Researcher: The target is an archaeal Rieske (2Fe-2S) protein, or possibly one domain of it: MPFVKIGKTSDVQNRKGRLFIVNGNRVAVFNVNGEFFAIDSRCPHHGIDLAGGYLNGKIVTCPGHGWEFDLETGENVILPVSVRKYNIKSEGGNLLLEI
The starting binder is an antibody Fv, numbered sequentially along each chain: VH: EVKLLESGGGLVKPGGSLKLSCTASGINISSSHISWVRQIPEKRLEWVASIVGKNSIYYPDSVAGRFTISRDNVRNILYLQMSSLRSEDTALYYCARGRYFSYWGQGTLVTVSS VL: DIVMTQAAFSNPVTLGTSASISCRSTKSLLRDNGINYLYWYLQKPGQSPQLLIYQASNRLSGVPNRFSSSGSGTDFTLRISRVEAEDVGVYYCAQGYESPLTFGGGTKLEIK

Structure prediction before any mutation:
């Protein structure tokens, strides 16, 4: 699948997430000390936007009901549920998403 | 249903090497958080190694430089290569799924003794 | 590393009565998101550990409601109401606040 430019690395503050709409997909992109991660933004429980969740390292906590997802795998850290994980990279200050 | 089955344990002399295997089904280890955790019989549990997602690998200081976690994504097998073994490495070795070890295999016993 | 402390034994209990198991950490496990990163495992005789309670208060699916956990920060208690024969084993607490994840020494629950 091709990499698509979705924005600049400066669009996502360190230790924060931001929502991007890419080809109709709601993608939450997180900046963890200059390393970027991308997951489906919809928490499986109630569809709450994970882009606004709390970050602790590479773990995001859904602001709704406290479900936690590993940004490296898309897996819930306890429960047998997952969100889609996307491949993302930075090149020359640009964010590139494989979609 | 997730299934994890460890193998490759045995008796080995101090300074020796041993390679453990964990055969997985019901999950794809290439995209999961998979770990080795050990237990001295009737005593403490200790995290030993993790491989997470595409290629993130973590070890505690107690085994860093002596143990290597790896996997065969085609066969869905996790490995632990142990070298420079010491008597304190004697333990039951489990593979476990998830960041907080939500599912465990049955373990394989490693005995390091002269 | 965060040290987790448990007594090695609980008093033997009569079936149908309650038991409590304490766990203490050297550092607060409460983060500013309101979550305590404390986990309880049970290891039944001859079995692997199994996760019972995550984030100090949430039972895993299939864990009976007679298991409950209380506490915050550095002091935590697992309570088992109406103890049954299948509750026998060693109970471990563990912290997930920072790497490396560390376990308590385990508390053995016995039926008299």
């Amino acid at each position: 699948m091709p990499f698509v430019k979705i924005g600049k690395t400066s669009d996502v503050q360190n230790r924060k997430g931001r929502l991007f709409i890419v080809n109709g997909n709601r993608v939450a992109v997180f900046n963890v000390n200059g390393e970027f991660f991308a997951i489906d933004s919809r928490c499986p429980h109630h569809g709450i936007d994970l882009a606004g969740g709390y970050l602790n390292g590479k773990i995001v906590t859904c602001p709704g009901h406290g479900w936690e997802f590993d940004l490296e795998t898309g897996e819930n850290v306890i429960l047998p549920v997952s969100v889609r994980k996307y491949n993302i990279k930075s090149e020359g200050g640009n964010l590139l998403l494989e979609i | 249903e997730v299934k994890l089955l460890e193998s490759g344990g045995g008796l080995v002399k101090p300074g020796g090497s041993l390679k453990l295997s964990c055969t997985a089904s019901g999950i794809n280890i290439s995209s999961s958080h998979i770990s080795w955790v050990r237990q001295i019989p009737e005593k403490r549990l200790e995290w030993v190694a993790s491989i997470v997602g595409k290629n993130s690998i973590y070890y505690p200081d107690s085994v860093a430089g002596r143990f290597t976690i790896s996997r065969d994504n085609v066969r869905n097998i996790l490995y632990l290569q142990m070298s420079s073994l010491r008597s304190e490495d004697t333990a039951l070795y489990y593979c476990a799924r998830g960041r907080y070890f939500s599912y465990w295999g049955q373990g394989t016993l490693v005995t390091v003794s002269s | 590393d965060i040290v987790m402390t448990q007594a090695a034994f609980s008093n033997p209990v009569t079936l149908g009565t309650s038991a409590s198991i304490s766990c203490r950490s050297t550092k607060s496990l409460l983060r500013d998101n309101g979550i305590n990163y404390l986990y309880w495992y049970l290891q039944k005789p001859g079995q692997s550990p199994q996760l019972l309670i995550y984030q100090a208060s949430n039972r895993l699916s299939g864990v009976p409601n007679r298991f409950s956990s209380s506490g915050s920060g550095t002091d935590f208690t697992l309570r088992i109401s109406r103890v049954e024969a299948e509750d026998v084993g060693v109970y471990y607490c563990a912290q997930g606040y920072e790497s490396p994840l560390t376990f308590g020494g385990g508390t053995k629950l016995e039926i008299k």
How does it sit?

Modeller: All structures and binding outcomes here are predictions, with no measurements behind them. Heavy-chain S32, H33 and R97 engage target E75, while heavy-chain V52 and S56 meet target E72. Heavy-chain Y100 and light-chain Y39, L51 and Y54 gather around target I78. Light-chain Y37 and Q55 hydrogen-bond to target E68.

Researcher: Consider heavy-chain S32→A with light-chain N33→S. Does that raise, lower or preserve binding?

Modeller: It lowers predicted binding. The serine hydrogen-bonds to target E75, and the asparagine rests against target Y54. Both replacements are smaller, but the variant has no reliable pose to show which matters. The starting design remains the running best.

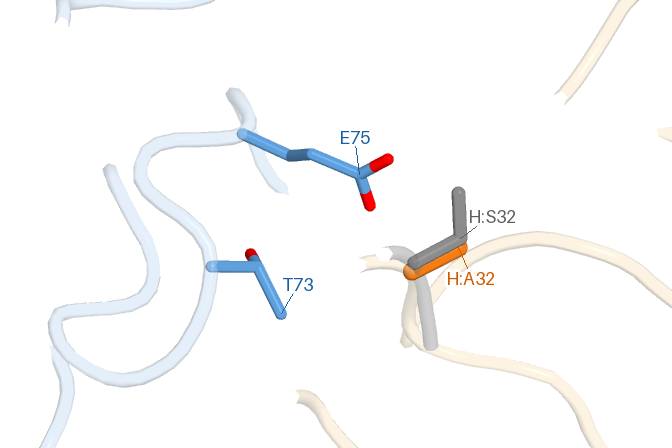
Heavy-chain S32→A near target T73 and E75, with the old side chain gray, the new one orange and target residues blue. Dashes in these pictures mark polar contacts in a single prediction; the text counts only contacts that most of the models share.

Researcher: With heavy-chain S56→K and light-chain Y54→R, would it lose grip?

Modeller: Yes, its predicted grip loosens sharply. The serine donates a hydrogen bond to target E72, and the tyrosine lies against target I78. Lysine might seem suited to a glutamate, but arginine is probably a poor substitute for a ring beside isoleucine. The new pose is too uncertain to check either idea.

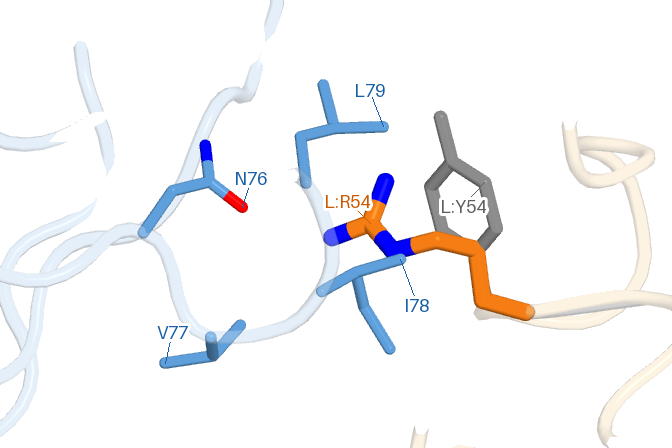
Light-chain Y54→R near target N76 to L79, with the variant laid onto the earlier pose.

Researcher: Do heavy-chain S32→N and S102→T with light-chain R31→T improve affinity?

Modeller: No, predicted affinity drops steeply, and the placement becomes doubtful. The original serines meet target E75 and, lightly, I78. The arginine lies along target N56 and hydrogen-bonds to it, a reach that threonine may lack.

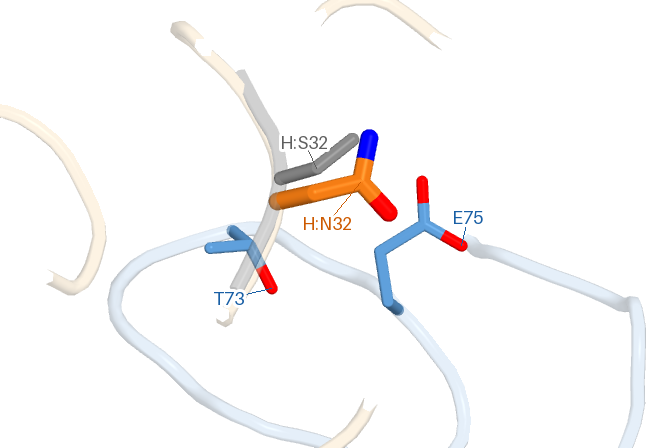
Heavy-chain S32→N beside target T73 and E75.

Researcher: Do heavy-chain S32→G and G53→H tend to improve or spoil binding?

Modeller: They are predicted to spoil it badly, with no dependable pose. The first removes the side chain that meets target E75. The second adds a ring where glycine skims target E72 and T73, and there may be no room for one.

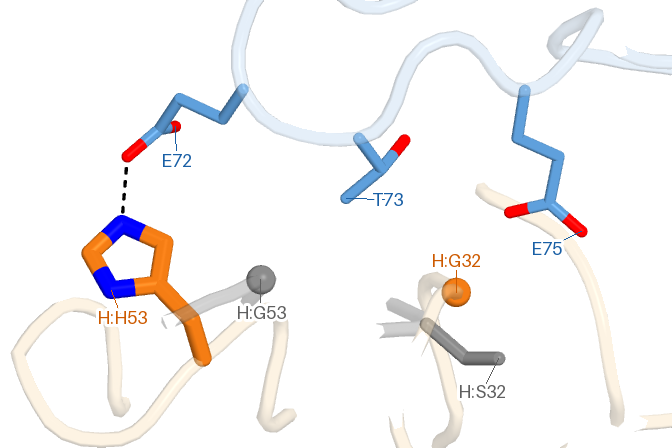
Heavy-chain S32→G and G53→H beside target E72, T73 and E75.

Researcher: Would I regret ordering heavy-chain G53→W and Y100→F with light-chain R31→K?

Modeller: Probably; predicted binding gets much worse, and no convincing pose emerges. Tryptophan could crowd target E72 and T73. The other mutations are conservative, but they alter the tyrosine against target V77 and I78 and the arginine at target N56, so either could contribute.

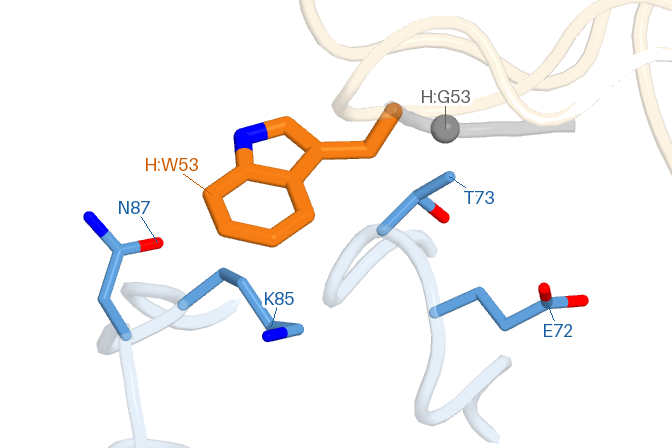
Heavy-chain G53→W with target E72, T73, K85 and N87.

Researcher: What do light-chain I35→Y and Y97→E do to binding?

Modeller: They roughly preserve it, by prediction. The isoleucine only grazes target T61, G66 and E68, whereas the new tyrosine settles against T61 and G66 and hydrogen-bonds to the G66 backbone. At light-chain 97, a faint touch on target N56 gives way to no lasting contact. Added contacts need not bring a net gain, and the starting design stays the running best.

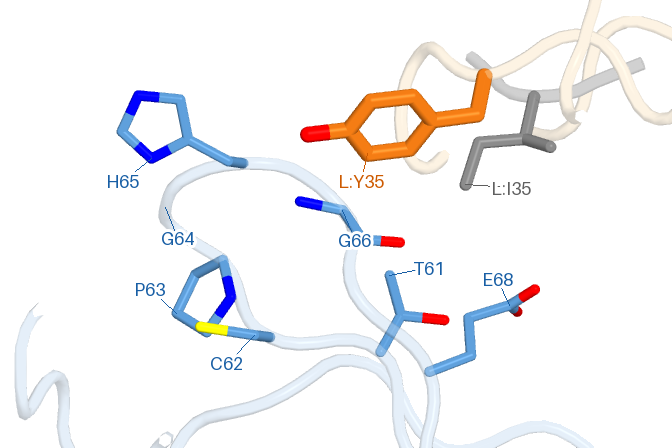
Light-chain I35→Y beside target T61 to G66 and E68.

Researcher: Would light-chain I35→T and Y54→G loosen its grip?

Modeller: Yes, the modelled grip is far weaker, and the pose is unresolved. The isoleucine has only marginal contacts, but glycine removes a whole ring from beside target I78. I suspect that lost hydrophobic cover, though the pair cannot prove it.

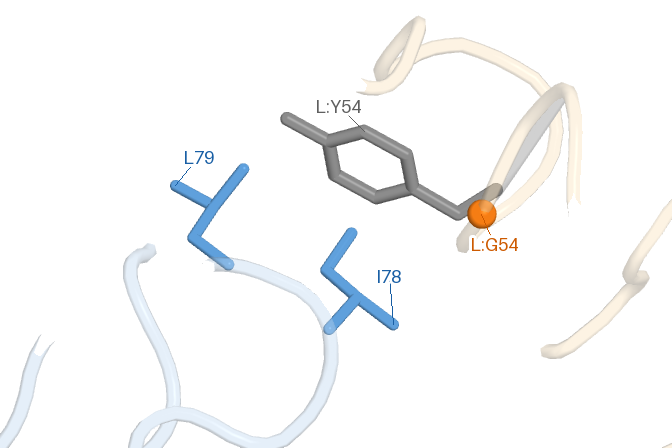
Light-chain Y54→G beside target I78 and L79.

Researcher: Is affinity better with heavy-chain S56→D and Y100→K plus light-chain Y54→R?

Modeller: No, computed affinity drops, with no trustworthy pose. Aspartate puts a negative charge where serine bonds to target E72, and the tyrosines around target I78 both become positively charged. Repulsion and poorer hydrophobic packing are plausible causes.

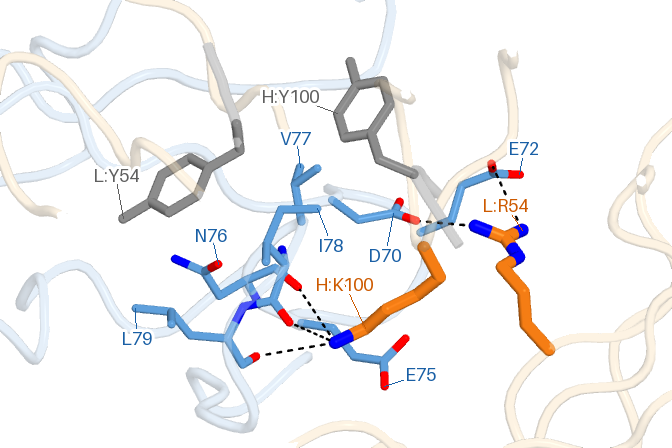
Heavy-chain Y100→K and light-chain Y54→R with target D70, E72 and E75 to L79.

Researcher: Do heavy-chain S32→G and H33→R help or hurt?

Modeller: They hurt predicted binding. Arginine forms salt bridges with target D70 and E72, but the hydrogen bonds from the old serine and the histidine backbone to target E75 disappear. Glycine merely brushes target T73 and E75, and heavy-chain R99 leaves target I59. Matching charges apparently fails to offset the other changes.

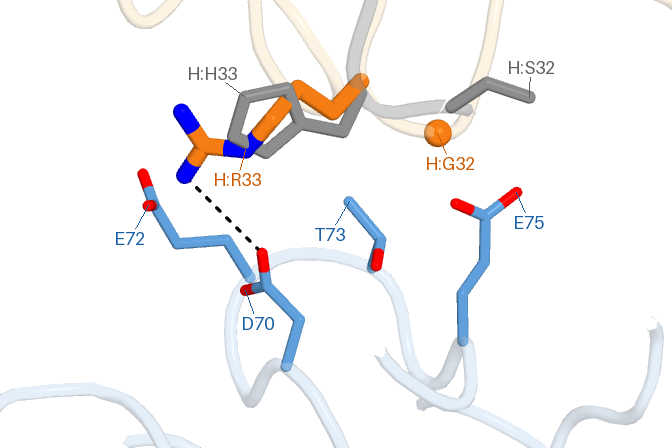
Heavy-chain H33→R and S32→G beside target D70, E72, T73 and E75.

Researcher: Are heavy-chain N28→I and light-chain D32→E an order I'd regret?

Modeller: No, predicted binding improves, and this becomes the running best. Neither position holds a steady contact before or after. Elsewhere, light-chain N33 gains a hydrogen bond to target T61, while light-chain Y39 slips off target I78. The effect may be indirect; the contacts don't explain it.

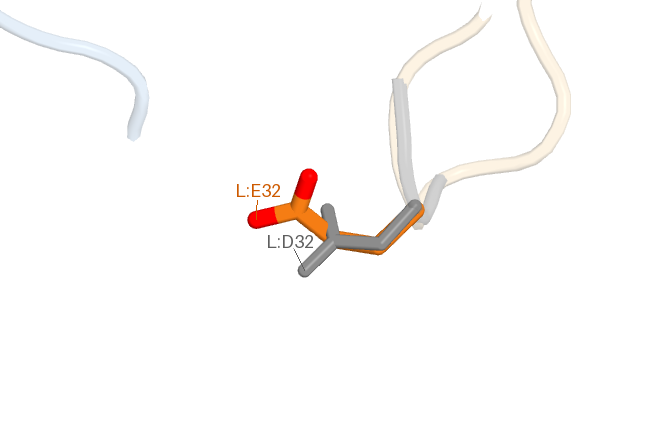
Light-chain D32→E, with no target residue close enough to draw.

Researcher: On that design, consider heavy-chain S31→N, H33→Y and V52→S. Which way does binding go?

Modeller: Predicted binding rises, so all three join the running best. At heavy-chain 52, valine's nonpolar contact with target E72 becomes a serine hydrogen bond, a more natural match for a carboxylate. The backbones of heavy-chain G53 and K54 now bond to E72 too, and K54 leans on target F37. This loop's closer fit may explain the gain, though no mutation is isolated.

Heavy-chain N31, like the serine before it, just skims target T73 and E75. Heavy-chain Y33 grazes target D70 and E75, without the old backbone bond. Heavy-chain S56 also lets go of target E72, R97 loses its salt bridge to target E75, and R99 leaves target V77.

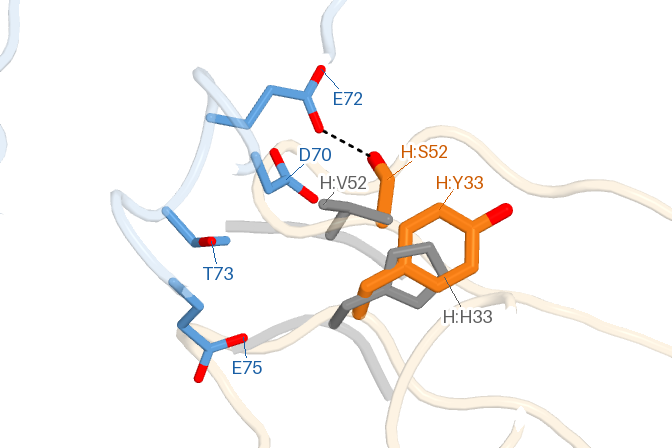
Heavy-chain H33→Y and V52→S beside target D70, E72, T73 and E75.

Researcher: Would adding heavy-chain S102→F and light-chain N33→V cost it grip?

Modeller: Yes, a great deal in the prediction, and no pose is credible. In the running best, this serine nestles against target I78 and hydrogen-bonds to its backbone. Phenylalanine is much bulkier and has no hydroxyl, so it may not fit. Valine also alters the contact with target Y54.

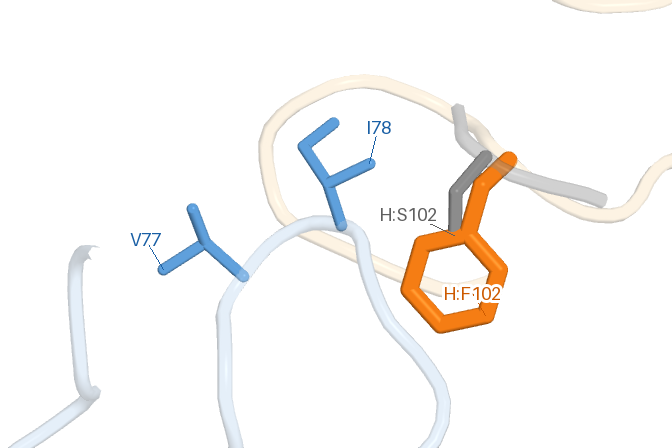
Heavy-chain S102→F beside target V77 and I78.

Researcher: Do heavy-chain R97→P, R99→Y and Y100→F improve affinity?

Modeller: No, expected affinity falls sharply, with the pose left uncertain. In the running best, heavy-chain R97 hydrogen-bonds to the backbone of target N76, I78 and L79, which proline cannot do. Heavy-chain R99 lies against target I59 and pairs with target D70, a salt bridge unavailable to tyrosine. The ring beside target V77 and I78 also loses its hydroxyl.

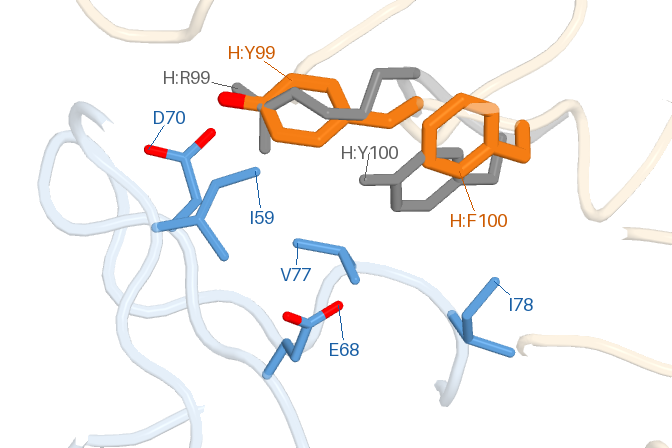
Heavy-chain R99→Y and Y100→F with target I59, E68, D70, V77 and I78, the variant laid onto the earlier pose.

Researcher: Would heavy-chain S32→N and S52→Y improve or spoil binding?

Modeller: They spoil predicted binding severely. The serines hydrogen-bond to target E75 and E72, respectively. Tyrosine keeps a hydroxyl but carries it much farther out, perhaps forcing the loop off E72. Without a reliable pose, that stays a guess.

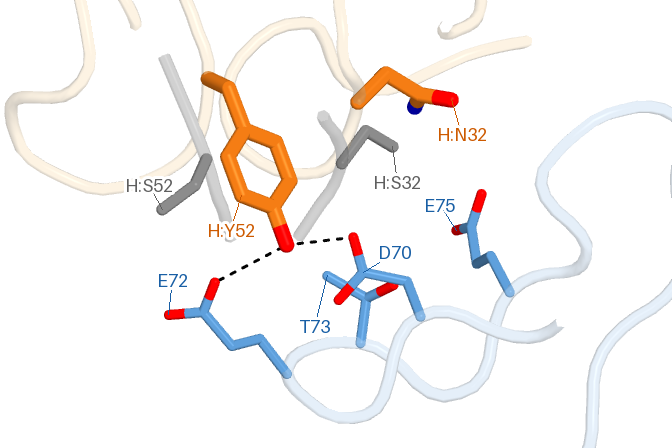
Heavy-chain S52→Y and S32→N beside target D70, E72, T73 and E75.

Researcher: Would I regret heavy-chain I29→V with S32→P?

Modeller: No, modelled binding improves, making this the running best. Proline gives up the serine's hydrogen bond to target E75 and only brushes T73 and E75, so that bond is dispensable here. Valine lies against both, where isoleucine had no steady contact. Heavy-chain I28 now reaches target V81 and S82, and heavy-chain R97 regains its salt bridge to E75. Proline's rigidity may help reshape the loop, but the mutations share the credit.

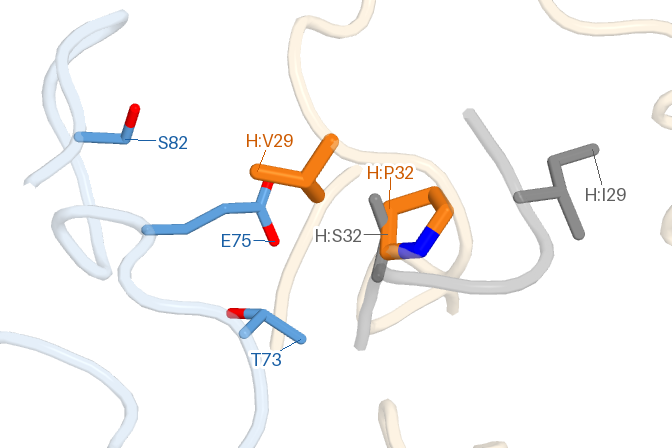
Heavy-chain I29→V and S32→P with target T73, E75 and S82, the old binder laid onto the new pose.

Researcher: Which design is best overall?

Modeller: That one, which is predicted to bind far better than the start, with a confidently modelled interface. It carries heavy-chain N28→I, I29→V, S31→N, S32→P, H33→Y and V52→S, plus light-chain D32→E: VH: EVKLLESGGGLVKPGGSLKLSCTASGIIVSNPYISWVRQIPEKRLEWVASISGKNSIYYPDSVAGRFTISRDNVRNILYLQMSSLRSEDTALYYCARGRYFSYWGQGTLVTVSS VL: DIVMTQAAFSNPVTLGTSASISCRSTKSLLRENGINYLYWYLQKPGQSPQLLIYQASNRLSGVPNRFSSSGSGTDFTLRISRVEAEDVGVYYCAQGYESPLTFGGGTKLEIK

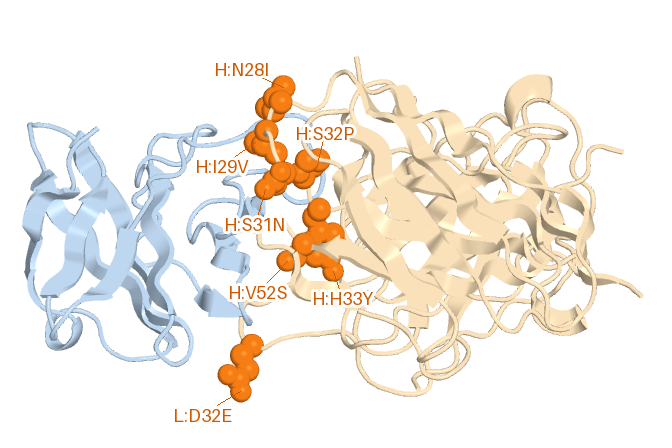
The final complex, with the target pale blue, the binder pale orange and side chains that differ from the start as orange spheres.

Researcher: So what does this target want from a binder?

Modeller: The predictions favor aromatic and hydrophobic cover around target V77, I78 and L79, from heavy-chain Y100 and light-chain Y39, L51 and Y54, with small, polar heavy-chain S102 bonding to the backbone. They favor well-placed partners for the target's acids: heavy-chain R97 for E75 and the nearby backbone, heavy-chain R99 for D70, and light-chain Y37 and Q55 for E68. Target E72 suits a compact loop, with serine at heavy-chain 52 and backbone bonds from G53 and K54. Aliphatic heavy-chain I28 and V29, in a loop with proline at 32, extend the interface to target T73, V81 and S82.

The predictions disfavor bulky rings at heavy-chain 52, 53 and 102, charge or glycine in place of the tyrosines around target I78, and replacing the heavy-chain arginines at 97 and 99. Extra positive charge alone is no assurance of a gain. Since every round combines mutations, these are preferences inferred from combinations.